# An antibody Fv against a mixed greasy and charged face of a phage protein

The target, a phage protein, poses an awkward chemical problem. Its site sets leucine and aromatic side chains beside lysines, arginines, acids and exposed backbone, so an antibody must cover the greasy parts without stranding the polar ones. All structures and outcomes here are computed rather than measured, and each verdict on binding comes from a predicted score for the interface.

Target sequence: MQVIKIEYEVTDHKLGGNYHFTEIAANVDAAVAYLEKNFTGLVDVTTDTVDYSDNPPVRVYHHTKERVDEDGDWDYPRETKIELYFEEVIE

Starting Fv: VH: QVQLQQPGADLVRPGVSVKLSCKASGYTFTSEYINWVKQRPGQGLEWIGMISPQTDRTRLSQKFKDKATLTVDKSSSTAYMQLSSPTSEDSAVYYCARHDLITLSLDYWGQGTLVTVSA VL: DIVLTQSPASLTVSLGQRATISCRASKSLDYYGSTYLEWYQQKPGQPPKLLIYRASTLQSGIPARFSGSGSRTDFTLTINPVEADDVATYYCQQDDSNPHTFGGGTKLEIK

Structure prediction before any mutation:
């Protein structure tokens, strides 16, 4: 059975750090619908990157969010890179 | 299964600092922020602050800047909040909650620790 | 600080009716088309439970009779139909800017 693995890389400048998450979706359309629901302004950058690995990502997105700090300090943007991969699941 | 485990109660004498614990399990502790929230009896929810277990950096509400100190112990997957110089105004339930960095919501909460500051 | 004003402070409805709870923010919570407002349910003696995030997205495991709507400064939590299990206090929260803030709460009761 083939599913979609969604890989996230989040760089959050408010408290710093680089964070990685994985989710599973039934197919590409479900993954994209989920991402569009949770991220506004996704930029599809799939064609901007060449990946020669045995399992290149089907889609690559970037998302940036800025925040306003209450102390007059501007939070740096949070950047999220999202990659979709076909994944085989043993039934 | 994500869980945030807090002791149910803590009886505290005025002026004696107390350190509240929040033990996380069921997810990678360094992958999400931990928030702390205060609720006095019969009152609403009040955000205290948050900490990144990955970086140890914190943000605190101005009201709690000199009252609360947030720390983590990565080896035990435990977040801590220390209340300095407790008074009766500090008697409340204190919750820890996971701040999901994808949805930006407090998706899992501890059961809360009731802090009672006695005379 | 962003102030969240909830109304009404308390609400009494009959089983099977619609409950509507309002949350108004002192500043827009929109950020490039996304809205950073959450709704929580809290029953006596329990921690808050996430119902809705990003103003209108239903959290996994929450019944579809809960819904959220609104944008910018005006937000609504709707419970339809109201069931006995919905007796609780409901809070909105913003996490767009620090400090994160909660509304004052709305207590829902069944008559």
């Amino acid at each position: 059975m083939q599913v979609i693995k969604i890989e996230y890389e989040v760089t959050d400048h408010k408290l710093g750090g680089n964070y990685h998450f994985t989710e599973i979706a039934a197919n590409v359309d479900a993954a994209v619908a989920y991402l569009e629901k949770n991220f506004t302004g996704l930029v599809d950058v799939t064609t901007d990157t060449v990946d020669y690995s045995d399992n290149p990502p089907v889609r690559v997105y970037h998302h940036t969010k800025e925040r306003v700090d209450e102390d007059g300090d501007w939070d740096y943007p949070r950047e999220t890179k999202i990659e979709l991969y076909f994944e085989e699941v043993i039934e | 299964q994500v869980q945030l485990q807090q002791p149910g109660a803590d009886l505290v004498r005025p002026g004696v600092s107390v350190k509240l614990s929040c033990k996380a399990s069921g997810y990678t502790f360094t992958s999400e922020y931990i928030n702390w929230v205060k609720q006095r009896p019969g009152q609403g929810l009040e955000w205290i602050g948050m900490i990144s277990p990955q970086t140890d950096r914190t943000r605190l509400s101005q009201k709690f800047k000199d009252k609360a100190t947030l720390t983590v112990d990565k080896s035990s997957s435990t977040a801590y909040m220390q209340l300095s110089s407790p008074t009766s105004e500090d008697s409340a339930v204190y919750y820890c909650a996971r701040h999901d960095l994808i949805t930006l919501s407090l998706d899992y909460w501890g059961q809360g620790t009731l802090v009672t500051v006695s005379a | 600080d962003i102030v969240l004003t909830q109304s009404p402070a308390s609400l009494t409805v009959s089983l099977g009716q619609r409950a509507t709870i309002s949350c108004r923010a002192s500043k827009s919570l929109d950020y490039y088309g996304s809205t950073y407002l959450e709704w929580y349910q809290q029953k006596p003696g329990q921690p808050p439970k996430l119902l809705i995030y990003r103003a209108s997205t239903l959290q996994s495991g929450i019944p579809a009779r809960f819904s959220g709507s609104g944008s910018r400064t005006d937000f609504t939590l709707t419970i339809n139909p109201v069931e006995a299990d919905d007796v609780a206090t409901y809070y909105c929260q913003q996490d767009d800017s620090n400090p994160h803030t909660f509304g004052g709460g709305t207590k829902l009761e069944i008559k």

Numbering is sequential along each chain. Binder residues are marked heavy or light, and unmarked residues belong to the target. Each trial is compared with the parent sequence, the best design up to that point.

## The L15 to F21 segment and the E66 edge

Trial 1 changes heavy Q to D at position 54 and heavy I to T at position 102. The glutamine, in CDR-H2, hydrogen-bonds to the N18 backbone and lies against Y19, while the CDR-H3 isoleucine rests on Y8, F21 and F39. The variant is inferior by the score and cannot be placed reliably. Threonine may cover that aromatic patch poorly, or aspartate may fall short of N18.

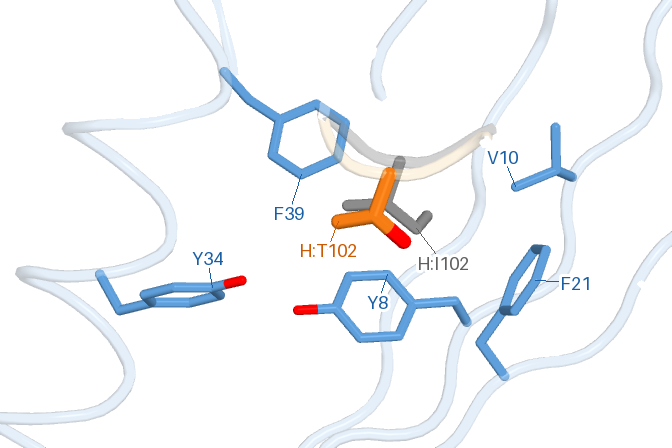
Heavy I to T at position 102, laid onto the parent pose near Y8, F21 and F39, with the old side chain gray, the new one orange and target residues blue. Each close-up shows one of several predicted models, with close polar atoms joined by dashes; the text counts only contacts that most of the models share.

Trial 2 makes light Y to W at position 31 and light S to R at position 97. The CDR-L1 tyrosine touches E66 and bonds to its backbone, and the CDR-L3 serine grazes V68. The score is essentially unchanged. Tryptophan trades the hydrogen bond for contact with both E66 and R67, while the arginine sits near the like-charged R67. This edge may be tolerant, or the effects may cancel.

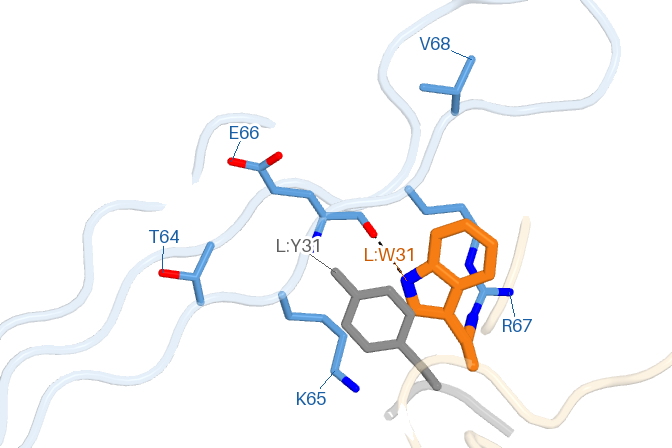
Light Y to W at position 31, beside E66, R67 and V68.

In trial 3, the edits are heavy Y to H at position 33 and heavy S to N at position 52. The CDR-H1 tyrosine hydrogen-bonds to D12 and contacts D12, L15 and Y19. The serine touches L15 and bonds to Y19. By the score the pair is inferior, with no dependable pose. Histidine offers L15 less nonpolar surface, and asparagine may crowd the serine's niche.

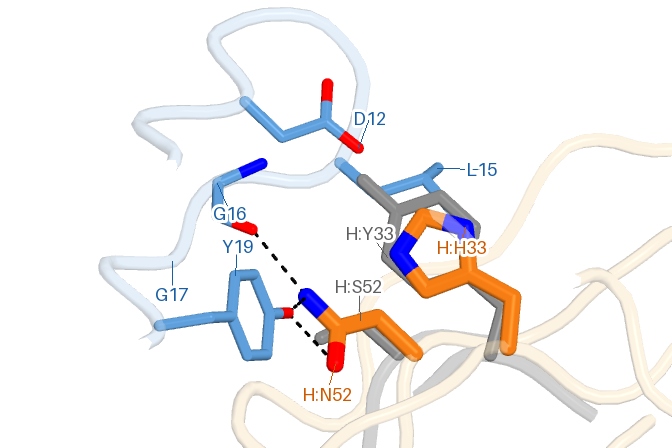
Heavy Y to H at position 33 and S to N at position 52, with D12, L15 and Y19.

Trial 4 takes heavy Y to M at position 33, the same ring over D12, L15 and Y19, and heavy M to V at position 50, which lies against K14 and L15. This too is inferior by the score, and its placement is uncertain. Losing a flat ring and shortening its neighbour could leave L15 poorly enclosed.

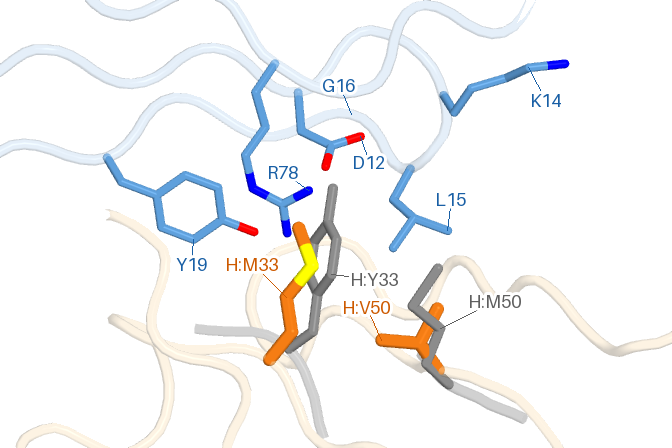
Heavy Y to M at position 33 and M to V at position 50, around D12, K14, L15 and Y19.

## The K65 cluster and the D12 side of the site

Trial 5 pairs heavy L to F at position 104 with light P to K at position 99. The CDR-H3 leucine leans on K65 and R78, whereas the CDR-L3 proline makes no lasting target contact. The result is inferior by the score, without a trustworthy pose. The ring may be too bulky here, or losing proline may reshape the light-chain loop.

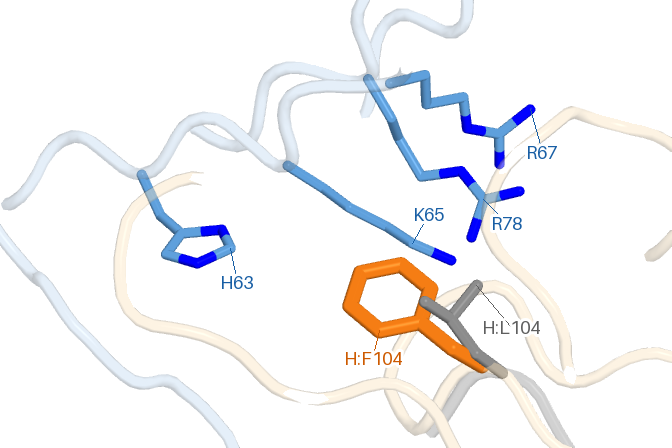
Heavy L to F at position 104, among H63, K65, R67 and R78.

Trial 6 introduces heavy Y to F at position 33, removing the hydroxyl that bonds to D12, and light Y to L at position 31, removing the ring that meets E66. The variant is far superior by the score and becomes the parent sequence. Heavy F33 still covers D12, L15 and Y19, while light L31 has no consistent contact. Elsewhere, heavy R59 reaches K14, light Y32 meets R67, and light K27 forms a salt bridge with E70. Giving up two hydrogen bonds perhaps lets the loops settle better, though neither edit can be credited alone.

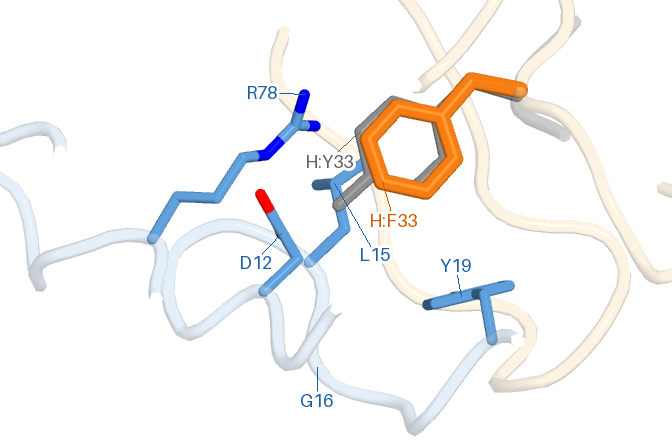
Heavy Y to F at position 33, with D12, L15 and Y19.

Trial 7 tries heavy F to V at position 33, the ring on D12, L15 and Y19, with light Y to W at position 53, a framework residue bonded to N38. The score rates it far inferior, and no convincing pose emerges. The variants so far suggest that heavy position 33 needs a six-membered ring, although a bulky tryptophan at N38 could also be responsible.

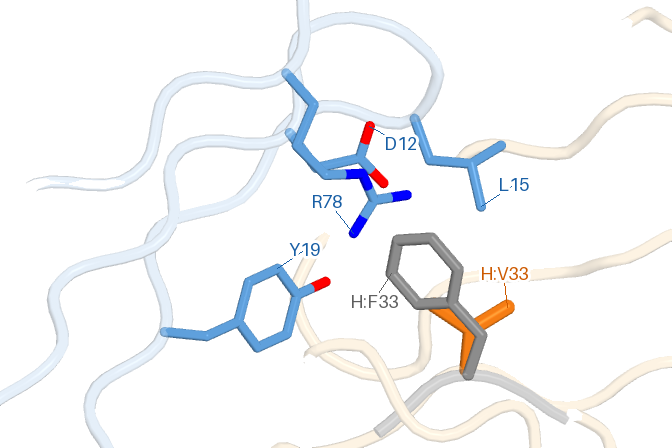
Heavy F to V at position 33, near D12, L15 and Y19.

Trial 8 alters CDR-L3 with light D to R at position 95 and light P to T at position 99. The aspartate's backbone bonds to R67, and the proline has no regular partner on the target. Far inferior by the score, the variant lacks a reliable pose. An arginine facing K65 and R67 is plausibly repelled, but this is also another loss that involves removing the proline.

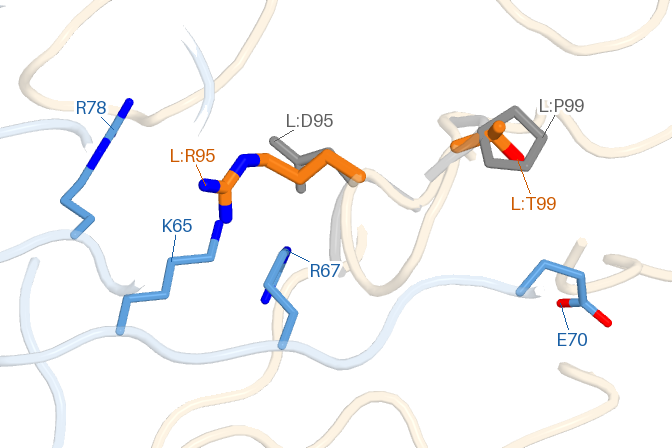
Light D to R at position 95 and P to T at position 99, laid onto the parent pose near K65, R67 and E70.

## The N38 helix end and the heavy-chain loops

Trial 9 combines heavy S to D at position 31 with light R to H at position 54. The serine brushes Y19 and F21, and the CDR-L2 arginine touches N38 and bonds to its backbone. The score stays about level. Aspartate rests on F21, histidine keeps both interactions with N38, and light S34 gains a bond to the T40 backbone. The arginine's charge seems dispensable.

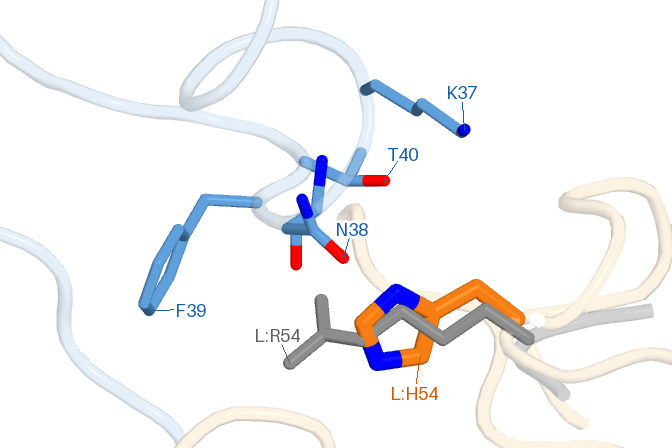
Light R to H at position 54, beside K37, N38, F39 and T40.

Trial 10 repeats light R to H at position 54, opposite N38, now with heavy L to E at position 104, where leucine lies on K65 and R78. This design is superior by the score, and both edits enter the parent sequence. Glutamate forms salt bridges with K65, R67 and R78, and histidine keeps the N38 backbone bond, though the bridge from light K27 to E70 goes. Since histidine accompanied no change in trial 9, the likelier cause is the acid, which answers a cluster of positive charge that leucine could only touch.

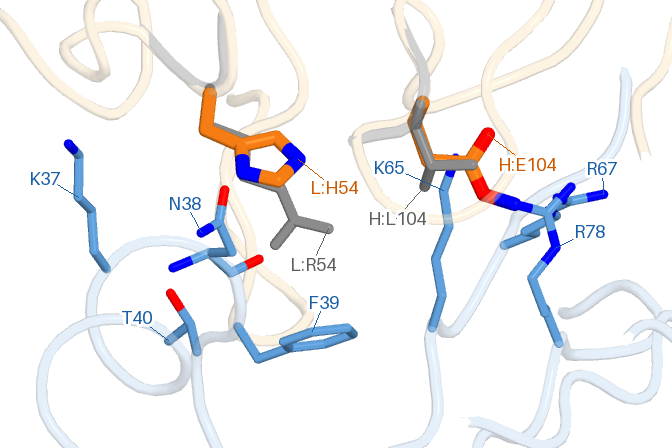
Heavy L to E at position 104 and light R to H at position 54, with K65, R67, R78 and N38.

Trial 11 makes heavy E to D at position 32, which contacts F21, and heavy F to Y at position 33, over D12, L15 and Y19. It comes out inferior by the score. Aspartate still touches F21 and tyrosine regains the D12 hydrogen bond, while light D95 loses a salt bridge with K65. Together with trial 6, this suggests that the hydroxyl does not repay the cost of burying it, though the shorter acid may contribute.

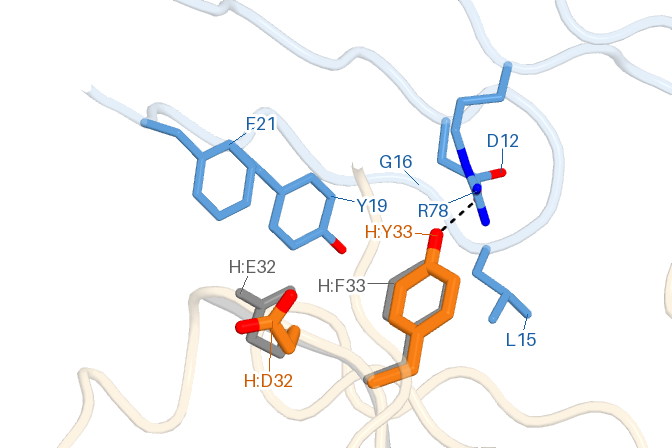
Heavy F to Y at position 33 and E to D at position 32, near D12, L15, Y19 and F21.

## CDR-H2 and the light-chain rim

Trial 12 changes heavy R to H at position 57, which rests on L15, and light G to L at position 33, which skims T40. By the score it is on a par with the parent sequence. Histidine keeps the L15 contact and adds a bond to its backbone, while leucine hardly engages T40. Covering L15 apparently does not require arginine.

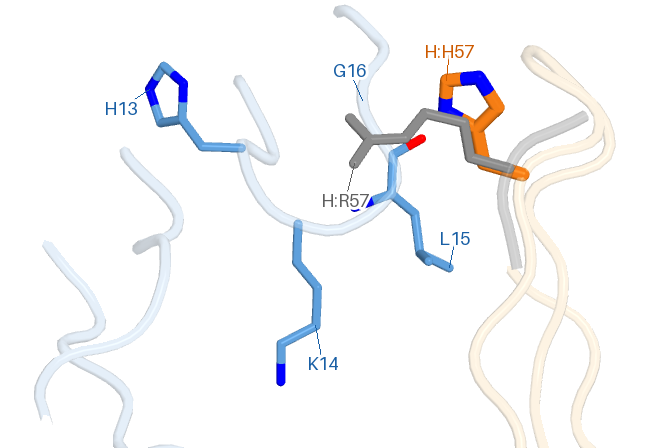
Heavy R to H at position 57, next to K14, L15 and G16.

In trial 13, heavy R to K at position 57, again on L15, accompanies light H to R at position 54, where histidine bonds to the N38 backbone. The score hardly moves. Lysine stays on L15, and arginine spreads over N38 and F39, bonding to T40 and the K37 backbone. Light D95 loses its bridge to K65. The extra bonds may be worth little because water competes for them.

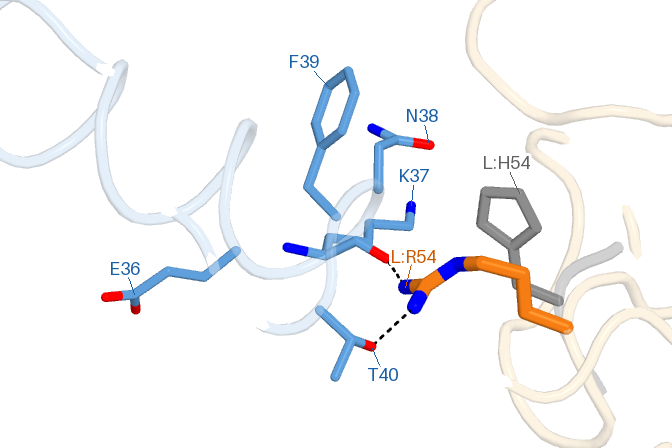
Light H to R at position 54, with K37, N38, F39 and T40.

Trial 14 brings light Y to F at position 32, against E66, and light S to K at position 97, against V68. Again the score is comparable. Both contacts persist, light D1 approaches the like-charged E70, and the bridge from light D95 to K65 disappears. Neither hydroxyl appears essential in this parent sequence.

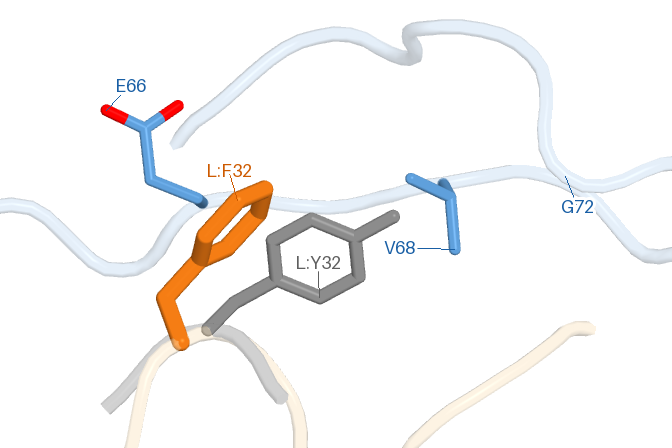
Light Y to F at position 32, near E66, V68 and G72.

Trial 15 makes heavy S to T at position 52, which touches L15 and bonds to Y19, and light Y to F at position 36, which lies on K65. The pair is far inferior by the score and has no credible pose. As with asparagine earlier, a larger residue may not fit at heavy position 52, but the lost light-chain hydroxyl cannot be excluded.

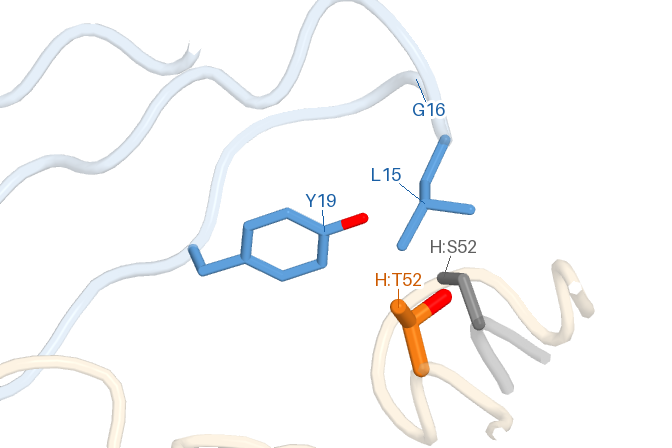
Heavy S to T at position 52, with L15, G16 and Y19.

Trial 16 uses light G to L at position 33, just short of T40, and light N to L at position 98, which only brushes K14, V68, D69, E70 and D75. The score finds it superior, and both leucines are carried forward. Light L33 now sits against T40, while light L98 merely grazes K14. Heavy R59 bonds to the K14 backbone and light L31 meets R67, but light H54 loses its N38 bond. Light L33 brought no gain in trial 12, so light L98 or the combination may matter, though the direct contacts leave the gain largely unexplained.

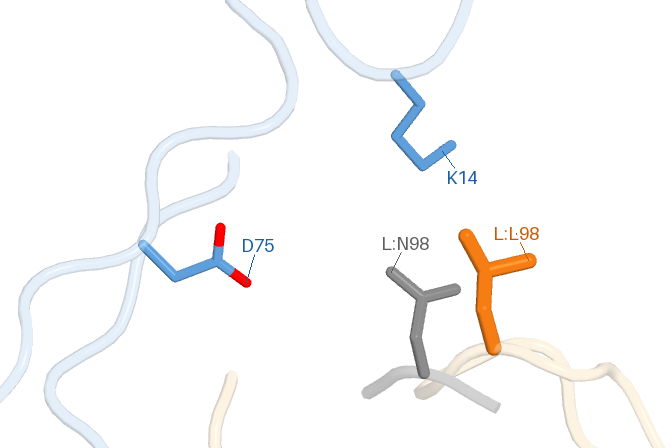
Light N to L at position 98, near K14 and D75.

Trial 17 pairs heavy T to Y at position 55 with light D to Q at position 96. The threonine bonds to the L15 backbone and touches G16, and the aspartate forms a salt bridge with R67. The outcome is inferior by the score. Tyrosine shifts to G17 and Y19 and bonds to the N18 backbone, glutamine contacts V68, and light Y32 leaves K65 and R67. Losing an acid beside the basic cluster is a likely cost, as is the threonine's close fit.

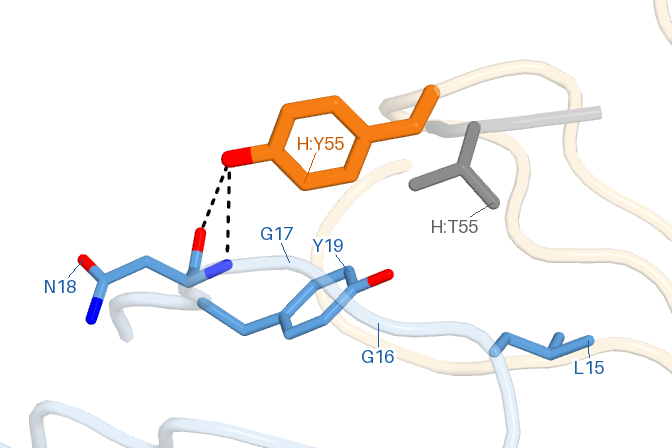
Heavy T to Y at position 55, along L15, G16, G17, N18 and Y19.

Trial 18 makes heavy Q to V at position 54, which bonds to the N18 backbone and touches Y19, and light L to H at position 31, which rests on R67. It is inferior by the score. Valine keeps only the Y19 contact, while histidine meets E66, R67 and V68 and bonds to the V68 backbone. Light Y32 leaves P77. As in trial 1, losing glutamine's reach to N18 may be the cost.

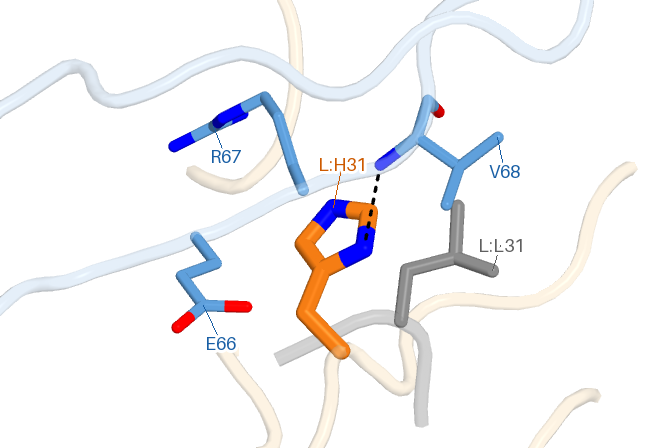
Light L to H at position 31, beside E66, R67 and V68.

## The assembled interface

The best design comes from trial 16. It carries heavy F33 and E104 with light L31, L33, H54 and L98, has a confidently predicted interface, and is far superior to the start by the score.

Final Fv: VH: QVQLQQPGADLVRPGVSVKLSCKASGYTFTSEFINWVKQRPGQGLEWIGMISPQTDRTRLSQKFKDKATLTVDKSSSTAYMQLSSPTSEDSAVYYCARHDLITESLDYWGQGTLVTVSA VL: DIVLTQSPASLTVSLGQRATISCRASKSLDLYLSTYLEWYQQKPGQPPKLLIYHASTLQSGIPARFSGSGSRTDFTLTINPVEADDVATYYCQQDDSLPHTFGGGTKLEIK

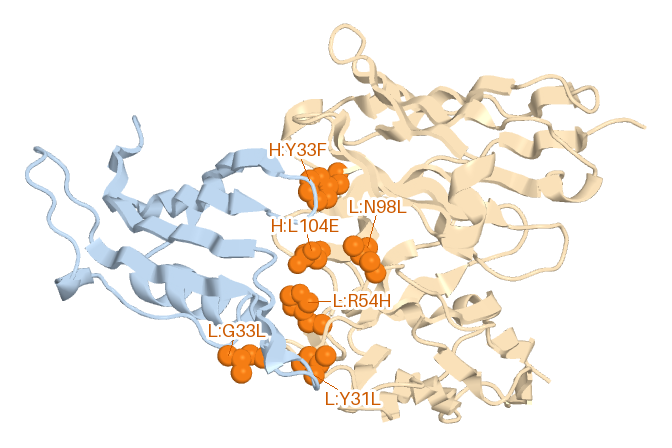
The whole final complex, with the target pale blue, the binder pale orange and side chains that differ from the start as orange spheres.

Because the edits come in pairs, preferences at single positions are inferences. Over L15 and Y19, the predictions favor phenylalanine at heavy position 33, flanked by heavy M50 and a small heavy S52. Heavy Q54 and T55 supply hydrogen bonds to exposed backbone, and the nonpolar heavy L101 and I102 cover the aromatics around F21.

Opposite K65, R67 and R78, the predictions favor acids. Heavy E104 bridges K14, K65 and R78 in the final model, and light D96 pairs with R67. At the rim they favor the light-chain leucines, with light Y36 and Y53 retained, while heavy position 57 and light positions 54 and 97 accept several side chains.

The changes to avoid, by the same predictions, are removing the six-membered ring at heavy position 33, enlarging heavy S52, shortening heavy Q54, and replacing light D95, D96 or P99. An added hydrogen bond is not in itself a reason to expect tighter binding.